The target is an SCP2 domain-containing protein from Mycobacteriales.

Target sequence: MTTSPTADDLYKYIGMAFEQAKSDPKLVQKLSSVPGVIKVIATEPDGCMIIDHPGVTAVPGSPDGEADATLRMTGDFANRFWQGDLNLTMAVTRGDIVLEGKMALIAKAIPAQMKLFPIYIELLKSDGRTDLLVK

Starting nanobody, numbered sequentially along the chain: DVQLVESGGGLVQPGGSLRLSCAASGFTISDFVMGWFRQAPGKEREFIGAISSKSGKTYYEVSEKGRFTISRDNSKNTLYLQMNSLRPEDTAVYYCAAVAIDEEYGLLRYWGQGTLVTVSS

Co-folded model of the target and the binder:
């Protein structure tokens, strides 16, 4: 059973997954081949993350900031997505996630981000965050 | 041309059953997440359930679990909704939808025109 992440939880673990990916040239190539910036606007709790694929970073940002595409979802859905426990197309079909902007960019980004799921999971485990693990 | 055509709607008594069909053309349904939705008069469109593109796993909105079953026949390129134990509050226009995220074209989302289901004594 999982608890809801805080915005700081998401900033920390998603950001660290991107930073750790920088030590693997194949991950850097896959991530940076996506030609754009994605804004993720979270609710429950409120937060905003800027994923800069060419720069291989994920950092806090403003919901009013510029981006090539925007995803809107709850914090719980973001945590589940980053552990591979969420099919994005199904979530969009259900209305749990709203997509805006350059849809082709998002479609290219997903396979690249999936390469980080094991890293995100291991970061949660190494910090003892079993409360966020979804299995 | 992409097209989704629902059929099978009609008038049914409370407690009855109906099977809706959604015939797809212009694409292969197993490449898409296929979903069923409905819109009752004066209400917003609501999600009923969906079937995943590759695995064929189904997902249902909790309130509809146990009464409705989604299936597909890939050889006929057709999606189905079996509705049992129908109630007057199930009266709505029922829509099918196809959703995919494509690397070249982005979000692909197609809707049928709907089929009316009326549950009335």
């Amino acid at each position: 059973m999982t608890t809801s992440p805080t915005a700081d939880d998401l900033y920390k673990y998603i950001g660290m997954a991107f930073e750790q990916a920088k030590s693997d040239p194949k991950l850097v190539q896959k991530l940076s081949s996506v030609p754009g910036v994605i804004k993720v606007i979270a609710t429950e709790p409120d937060g905003c993350m800027i994923i800069d694929h060419p720069g291989v970073t994920a950092v806090p940002g403003s919901p009013d900031g510029e981006a090539d595409a925007t995803l809107r979802m709850t914090g719980d859905f973001a945590n589940r997505f980053w552990q591979g426990d969420l099919n994005l197309t199904m979530a969009v079909t259900r209305g749990d996630i709203v997509l805006e902007g350059k849809m082709a960019l998002i479609a290219k980004a997903i396979p690249a981000q999936m390469k980080l799921f094991p890293i995100y999971i291991e970061l949660l485990k190494s910090d003892g965050r079993t409360d966020l693990l979804v299995k | 041309d992409v097209q989704l055509v629902e059929s099978g709607g009609g008038l049914v008594q409370p407690g009855g059953s109906l099977r809706l069909s959604c015939a797809a053309s212009g694409f292969t349904i197993s490449d898409f997440v296929m979903g069923w939705f409905r819109q009752a008069p004066g209400k917003e469109r609501e999600f009923i359930g969906a079937i995943s593109s590759k695995s064929g796993k189904t997902y249902y909105e909790v309130s509809e679990k146990g009464r409705f079953t989604i299936s597909r026949d890939n050889s006929k390129n057709t999606l189905y909704l079996q509705m049992n134990s129908l109630r007057p509050e199930d009266t709505a226009v029922y829509y099918c939808a196809a959703v995919a995220i494509d690397e070249e074209y982005g979000l692909l989302r197609y809707w049928g025109q709907g089929t009316l289901v009326t549950v009335s004594s």

All structures and outcomes here are computed predictions, with nothing measured in the lab.

## Mutant 1

Q: Binder Val99 packs against target Thr89 and Thr93, while binder Tyr59, Ala100 and Gly106 only graze the target. Are Y59P, V99I, A100V and G106H together harmful or helpful to the complex?

A: Very harmful, by prediction. No reliable pose emerges, so contacts cannot show which change is responsible. The starting design remains the incumbent, the best so far.

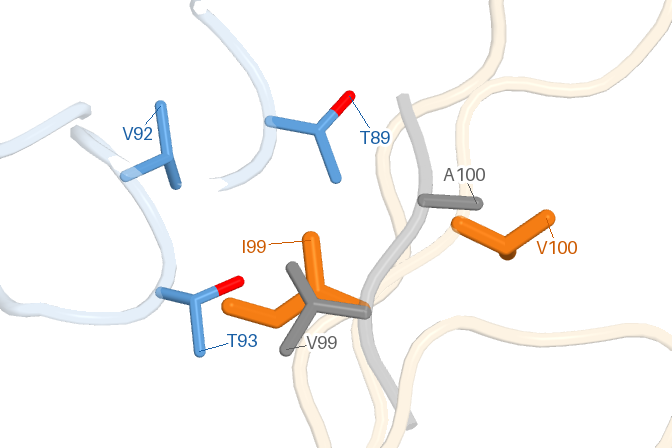
V99I and A100V beside target Thr89, Val92 and Thr93, with old side chains gray, new ones orange and target residues blue. Dashes in these pictures mark polar contacts in a single prediction; the text goes by what most predictions agree on, which may be fewer bonds.

## Mutant 2

Q: Binder Val33, in CDR1, rests on target Thr89, Met90 and Thr93, and binder Leu107, in CDR3, on target Met103. Would V33I with L107R leave binding unaffected?

A: No, predicted binding drops sharply, and the binder cannot be placed with confidence. Isoleucine may crowd a snug site, or arginine may bring charge to a nonpolar contact.

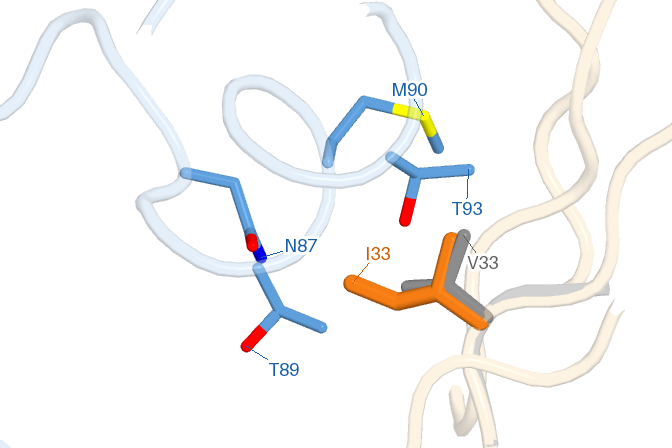
V33I, laid onto the earlier pose, near target Asn87, Thr89, Met90 and Thr93.

## Mutant 3

Q: Binder Val33 sits against the target helix bearing Met90, while binder Tyr59, Glu104 and Arg109 brush target Arg94, Ala104 and Val92, respectively. Is binding diminished with V33Y, Y59M, E104M and R109F?

A: Yes, greatly diminished in the prediction, with no dependable pose. Bulk at binder position 33 is again a suspect, though the other changes could contribute.

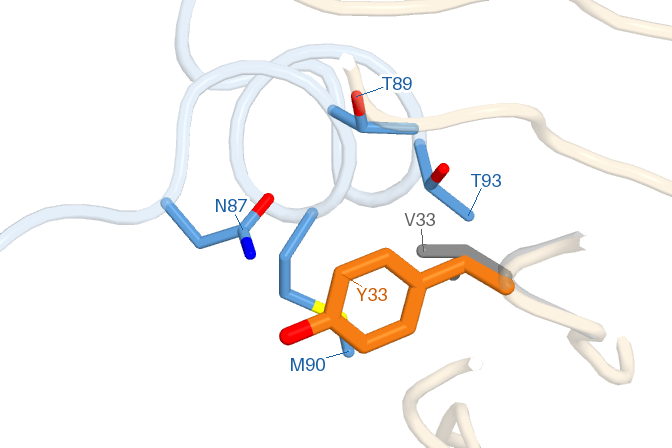
V33Y, laid onto the earlier pose, near target Asn87, Thr89, Met90 and Thr93.

## Mutant 4

Q: In CDR3, binder Ile101 contacts target Leu88 and Ala107, and binder Arg109 skims target Val92. Is I101L with R109Y an upgrade over the incumbent?

A: No, it is a large predicted downgrade. The pose is too uncertain to explain the loss or assign it to either change.

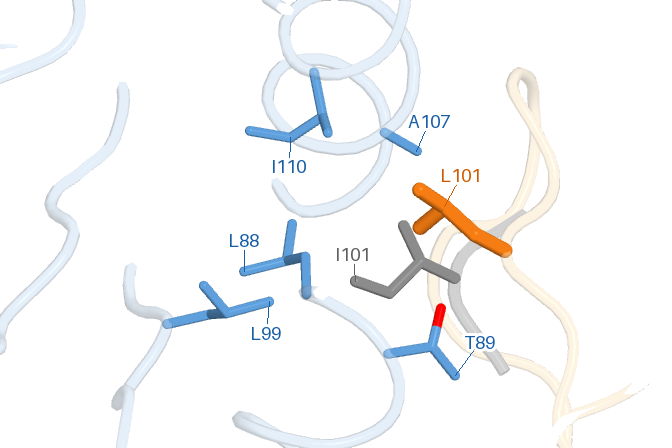
I101L among target Leu88, Thr89, Leu99, Ala107 and Ile110.

## Mutant 5

Q: Binder Tyr59, in CDR2, only just reaches target Arg94, and binder Asp102 grazes target Ala104 and Ala107. How do Y59D and D102T look for binding?

A: Promising: predicted binding improves, and both changes enter the incumbent. Binder Asp59 packs against target Met90 and Arg94 and forms a salt bridge with the latter. That arginine also gains a hydrogen bond from the backbone of binder Tyr60 and a salt bridge with binder Glu61, while binder Phe47 meets target Thr93. Since binder Thr102 merely brushes target Ala107, charge pairing around the arginine is the likelier cause.

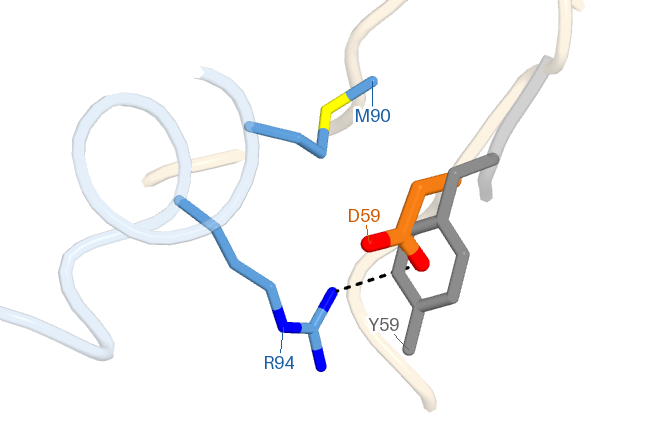
Y59D beside target Met90 and Arg94.

## Mutant 6

Q: Binder Ala50, in CDR2, lies against target Met90, and binder Arg109 lightly touches target Val92. How would you describe the impact of A50M and R109M on binding?

A: Strongly negative, the prediction suggests, and no trustworthy pose results. A long methionine may not fit where alanine's methyl group sits, although R109M could share the blame.

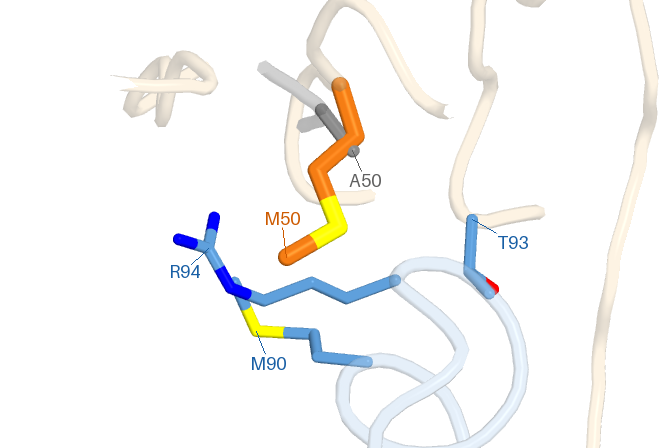
A50M near target Met90, Thr93 and Arg94.

## Mutant 7

Q: Binder Ile101 now contacts target Leu88, Thr89 and Ala107, the last also grazed by binder Thr102. Are I101L and T102S harmful or helpful to the complex?

A: Very helpful, as modelled, and this mutant becomes the incumbent. Binder Leu101 packs against target Leu99, Met103 and Ala107, binder Leu107 adds target Val92, and binder Ser102 stays peripheral. Leucine branches farther from the backbone than isoleucine, which may suit this hydrophobic patch. Yet mutant 4 also carries I101L, so any benefit seems to depend on the accompanying residues.

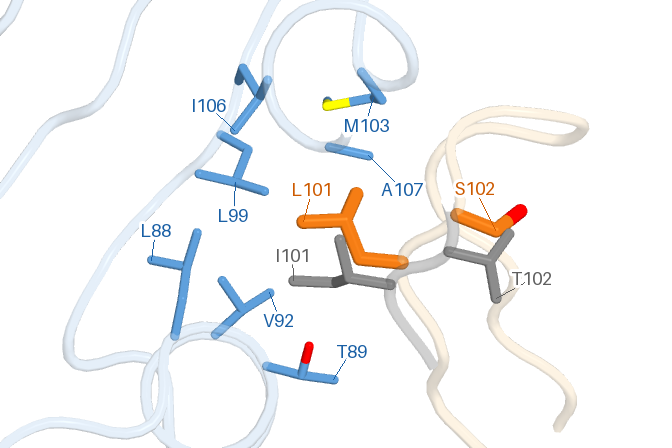
I101L and T102S with target Leu88, Val92, Leu99, Met103 and Ala107.

## Mutant 8

Q: Binder Val33 touches target Thr89, Met90 and Thr93, while binder Ile51 hardly meets that methionine. Is it true that V33T and I51V would leave binding unaffected?

A: No, binding is expected to drop. Binder Thr33 keeps target Met90 and Thr93 but loses Thr89, and binder Val51 remains marginal. The backbone hydrogen bond from binder Tyr60 to target Arg94 also goes. Threonine resembles valine in shape, so its polar hydroxyl may be the problem.

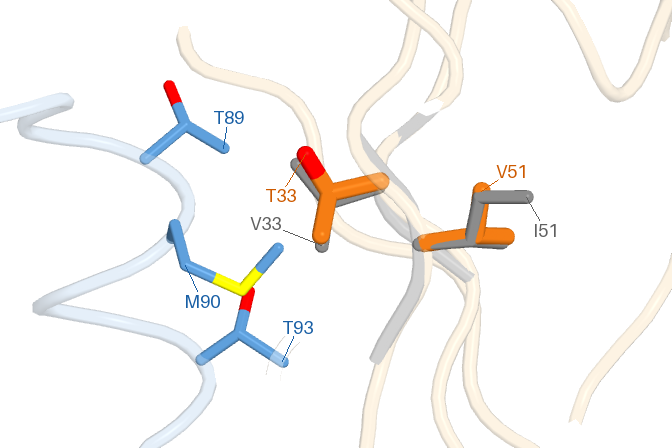
V33T and I51V beside target Thr89, Met90 and Thr93.

## Mutant 9

Q: Binder Val33 and Ala50 both contact target Met90. Binder Leu101 covers target Leu99, Met103 and Ala107, and binder Gly106 skims target Met103 and Ala104. Is binding diminished with V33L, A50D, L101T and G106F?

A: Yes, computed binding is much diminished, and the pose shifts. Binder Phe106 takes over much of the hydrophobic patch, leaving binder Thr101 grazing target Asn87. Binder Leu33 moves onto target Asn87 and Met90, binder Asp50 makes little contact, and binder Asp59 loses its packing. The new aromatic contacts apparently cannot replace the original fit.

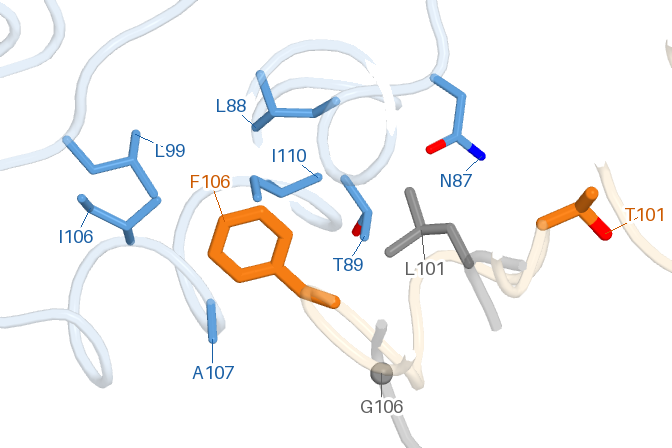
G106F and L101T near target Asn87, Leu88, Leu99 and Ala107, with the old binder laid onto the new pose.

## Mutant 10

Q: Binder Val99 spans target Thr89 and Thr93, and binder Ser102 brushes target Ala104 and Ala107. Is V99T with S102L an upgrade over the incumbent?

A: No, it is a predicted downgrade. Binder Thr99 keeps only target Thr89, and binder Leu102 adds no packing. The lost nonpolar contact may outweigh a new hydrogen bond from binder Arg109 to the backbone of target Thr93.

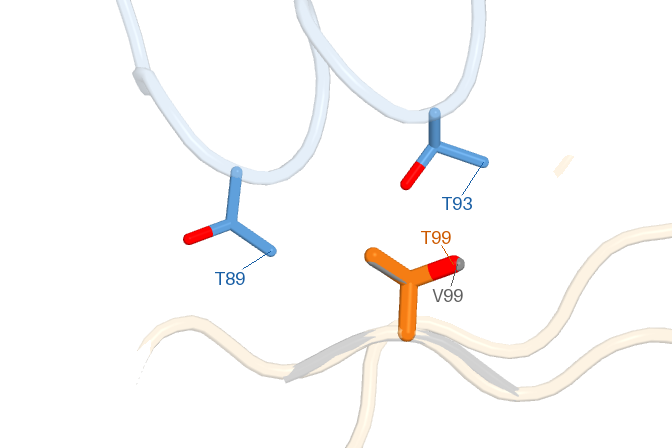
V99T beside target Thr89 and Thr93.

## Mutant 11

Q: Binder Asp59 pairs with target Arg94. Binder Ser52 and Arg109 graze target Met90 and Val92, respectively, and binder Ile29 makes no lasting contact. How do I29V, S52D, D59Y and R109M look for binding?

A: Poor; modelled binding deteriorates badly. Binder Asp52 gains a hydrogen bond to target Asn87 and, like binder Tyr59, packs against target Met90. Binder Val29 and Met109 have no steady partner. Target Arg94 loses its salt bridges and its bond to binder Tyr60, which probably explains much of the decline.

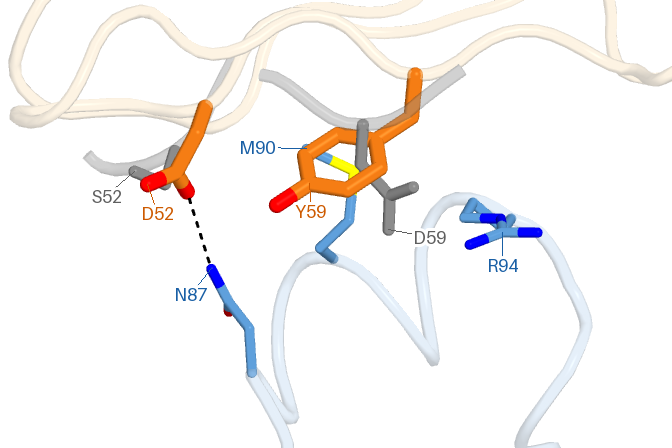
D59Y and S52D with target Asn87, Met90 and Arg94.

## Mutant 12

Q: Binder Asp59 engages target Met90 and Arg94, while binder Ser52, Ser102 and Arg109 make only glancing contacts. How would you describe the impact of S52D, D59N, S102T and R109K on binding?

A: Positive, according to the prediction, and all four changes pass into the incumbent. Binder Asp52 hydrogen-bonds to target Asn87. Binder Asn59 still packs against target Met90 and holds target Arg94 by a hydrogen bond, with the links from binder Tyr60 and Glu61 intact. Binder Thr102 stays marginal, and binder Lys109 makes no steady contact. The gain plausibly comes from adding a polar contact while keeping the arginine engaged.

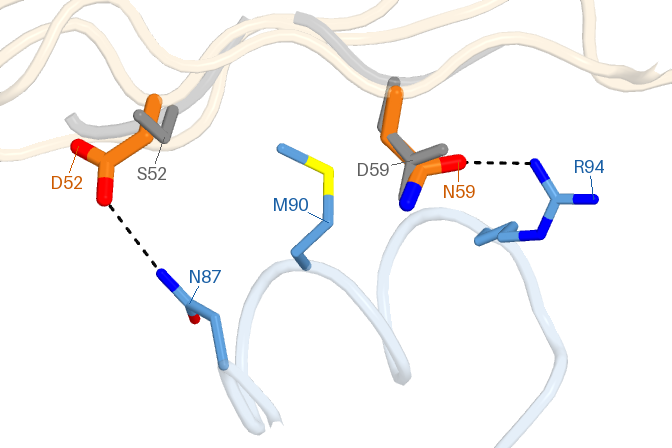
D59N and S52D with target Asn87, Met90 and Arg94.

## Mutant 13

Q: Binder Asn59 bonds to target Arg94, and binder Glu103 lies on target Ala107 and Lys108. Binder Leu107 contacts target Val92 and Met103, the latter also skimmed by binder Gly106. Are N59P, E103R, G106Y and L107F harmful or helpful?

A: Severely harmful, by prediction. The pose shifts, with binder Tyr106 on target Ala104 and Ala107, and binder Phe107 on target Leu88, Val92 and Leu99. Binder Arg103 loses contact, and target Arg94 loses its polar partners. Proline cannot replace asparagine's hydrogen bond, arginine may be repelled by target Lys108, and the rings may displace CDR3.

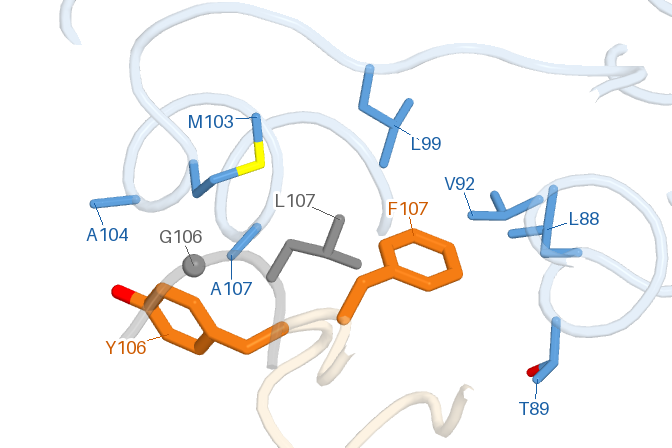
L107F and G106Y among target Leu88, Val92, Leu99, Met103, Ala104 and Ala107.

## Mutant 14

Q: Binder Asn59 holds target Arg94, and binder Val99 meets target Thr89 and Thr93. Binder Ala100 grazes target Thr89, and binder Ser53 has no steady partner. Would S53W, N59Y, V99T and A100S leave binding unaffected?

A: No, predicted binding falls steeply. Binder Tyr59 packs against target Met90 and Arg94, but the arginine's polar bonds disappear, suggesting that packing is a poor substitute. Binder Thr99 loses target Thr93, binder Leu101 trades target Met103 for Leu88, and binder Trp53 and Ser100 add no contacts.

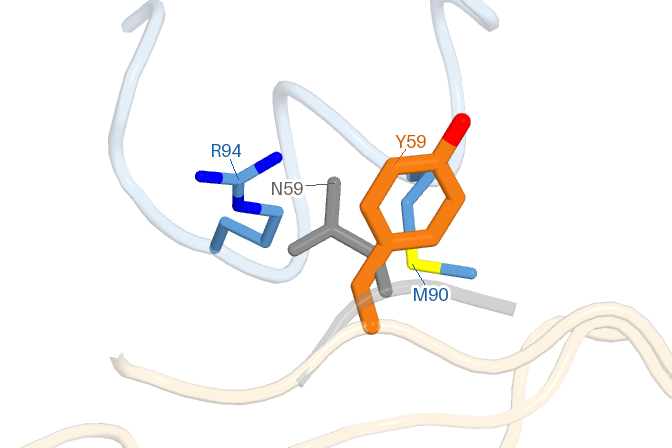
N59Y beside target Met90 and Arg94.

## Mutant 15

Q: Binder Leu101 nestles against target Leu99, Met103 and Ala107, and binder Glu103 against target Ala107 and Lys108. Is binding diminished with L101V and E103W?

A: Yes, heavily diminished, as computed. Binder Val101 instead packs against target Thr89 and makes a backbone hydrogen bond to it, while binder Trp103 spreads over target Ala107, Ile110, Pro111 and Met114. Valine seems too short for leucine's site, though tryptophan may also pull the loop away.

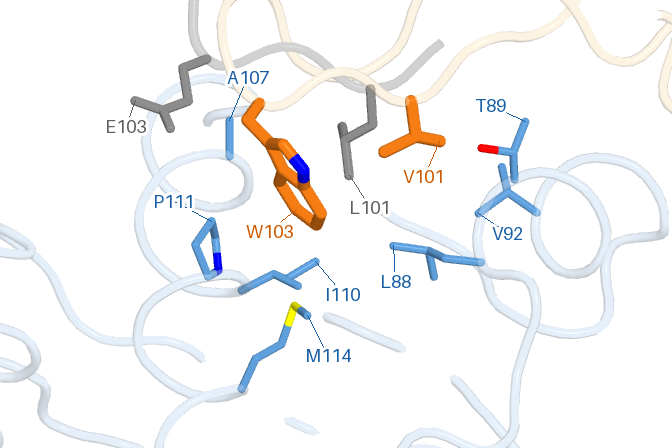
L101V and E103W with target Thr89, Ala107, Ile110, Pro111 and Met114.

## Mutant 16

Q: Binder Asn59 contacts target Met90 and Arg94, and binder Val99 target Thr89 and Thr93. Binder Ala100 and Leu108 make little or no contact. Is N59Y with V99T, A100S and L108I an upgrade over the incumbent?

A: No, it is a major predicted downgrade, with no reliable pose. It shares three changes with mutant 14, which points toward that group without singling out a member.

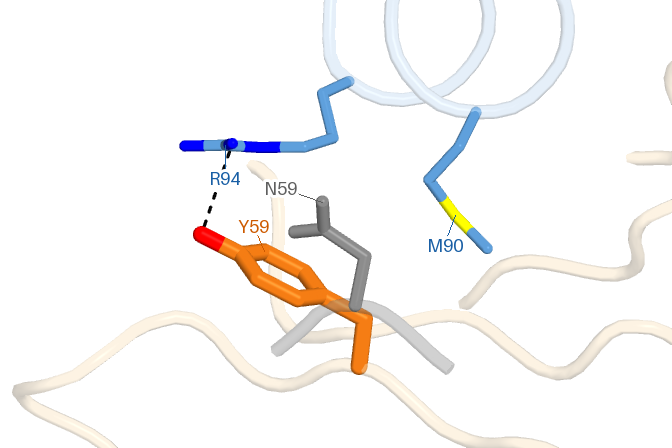
N59Y near target Met90 and Arg94.

## Mutant 17

Q: Binder Lys57 brushes target Met90, and binder Glu103 rests on target Ala107 and Lys108. How do K57T and E103A look for binding?

A: Unremarkable, with predicted binding about the same, so the incumbent stays. Binder Thr57 still grazes target Met90, and binder Ala103 keeps target Lys108. Neither original charge appears essential.

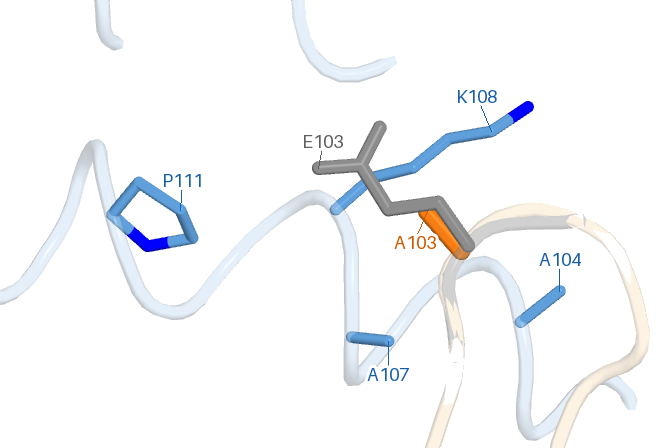
E103A near target Ala104, Ala107, Lys108 and Pro111.

## Mutant 18

Q: Binder Val33 and Val99 both press on target Thr89 and Thr93, binder Asn59 bonds to target Arg94, and binder Ala100 skims target Thr89. How would you describe the impact of V33T, N59Y, V99F and A100R?

A: Strongly negative for modelled binding. Binder Thr33 and Phe99 both lose target Thr89, and binder Arg100 finds no steady partner. Binder Tyr59 keeps only target Met90, and binder Tyr60 and Glu61 again release target Arg94. Lost packing and lost polar bonds probably both contribute.

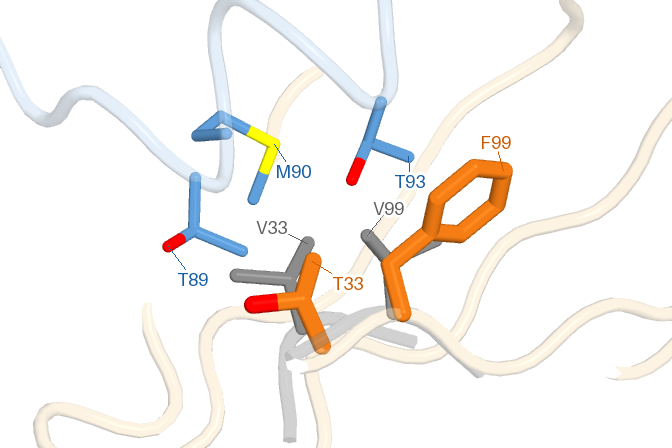
V33T and V99F beside target Thr89, Met90 and Thr93.

## What the target wants

Mutant 12 is the best design overall, with a confidently modelled interface and far better predicted binding than the start. It differs from the start by S52D, Y59N, I101L, D102T and R109K.

Final sequence: DVQLVESGGGLVQPGGSLRLSCAASGFTISDFVMGWFRQAPGKEREFIGAIDSKSGKTNYEVSEKGRFTISRDNSKNTLYLQMNSLRPEDTAVYYCAAVALTEEYGLLKYWGQGTLVTVSS

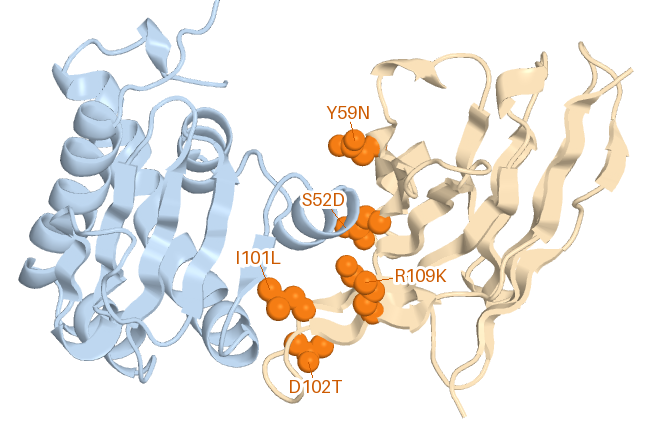
The final complex, with the target pale blue, the binder pale orange and side chains that differ from the start as orange spheres.

Against the target helix bearing Thr89, Met90 and Thr93, the predictions favor compact nonpolar side chains: binder Val33, Ala50 and Val99, supported by framework Phe37 and Phe47. Every mutant with a larger or more polar residue at 33, 50 or 99 fares worse, though always alongside other changes.

For target Arg94, they favor aspartate or asparagine at binder position 59, together with the binder's Tyr60 backbone and Glu61 carboxylate. Binder Asp52 adds a hydrogen bond to target Asn87, but does not appear to make up for losing that network.

On the hydrophobic patch of target Val92, Leu99, Met103 and Ala107, they favor leucines at binder positions 101 and 107, while binder position 103 tolerates alanine.

The predictions argue against tyrosine or proline at binder position 59, shorter side chains at 101 and, more tentatively, bulky replacements for binder Gly106. Extra aromatic contacts bring no predicted gain in mutants that also disturb the established packing or the bonds to target Arg94.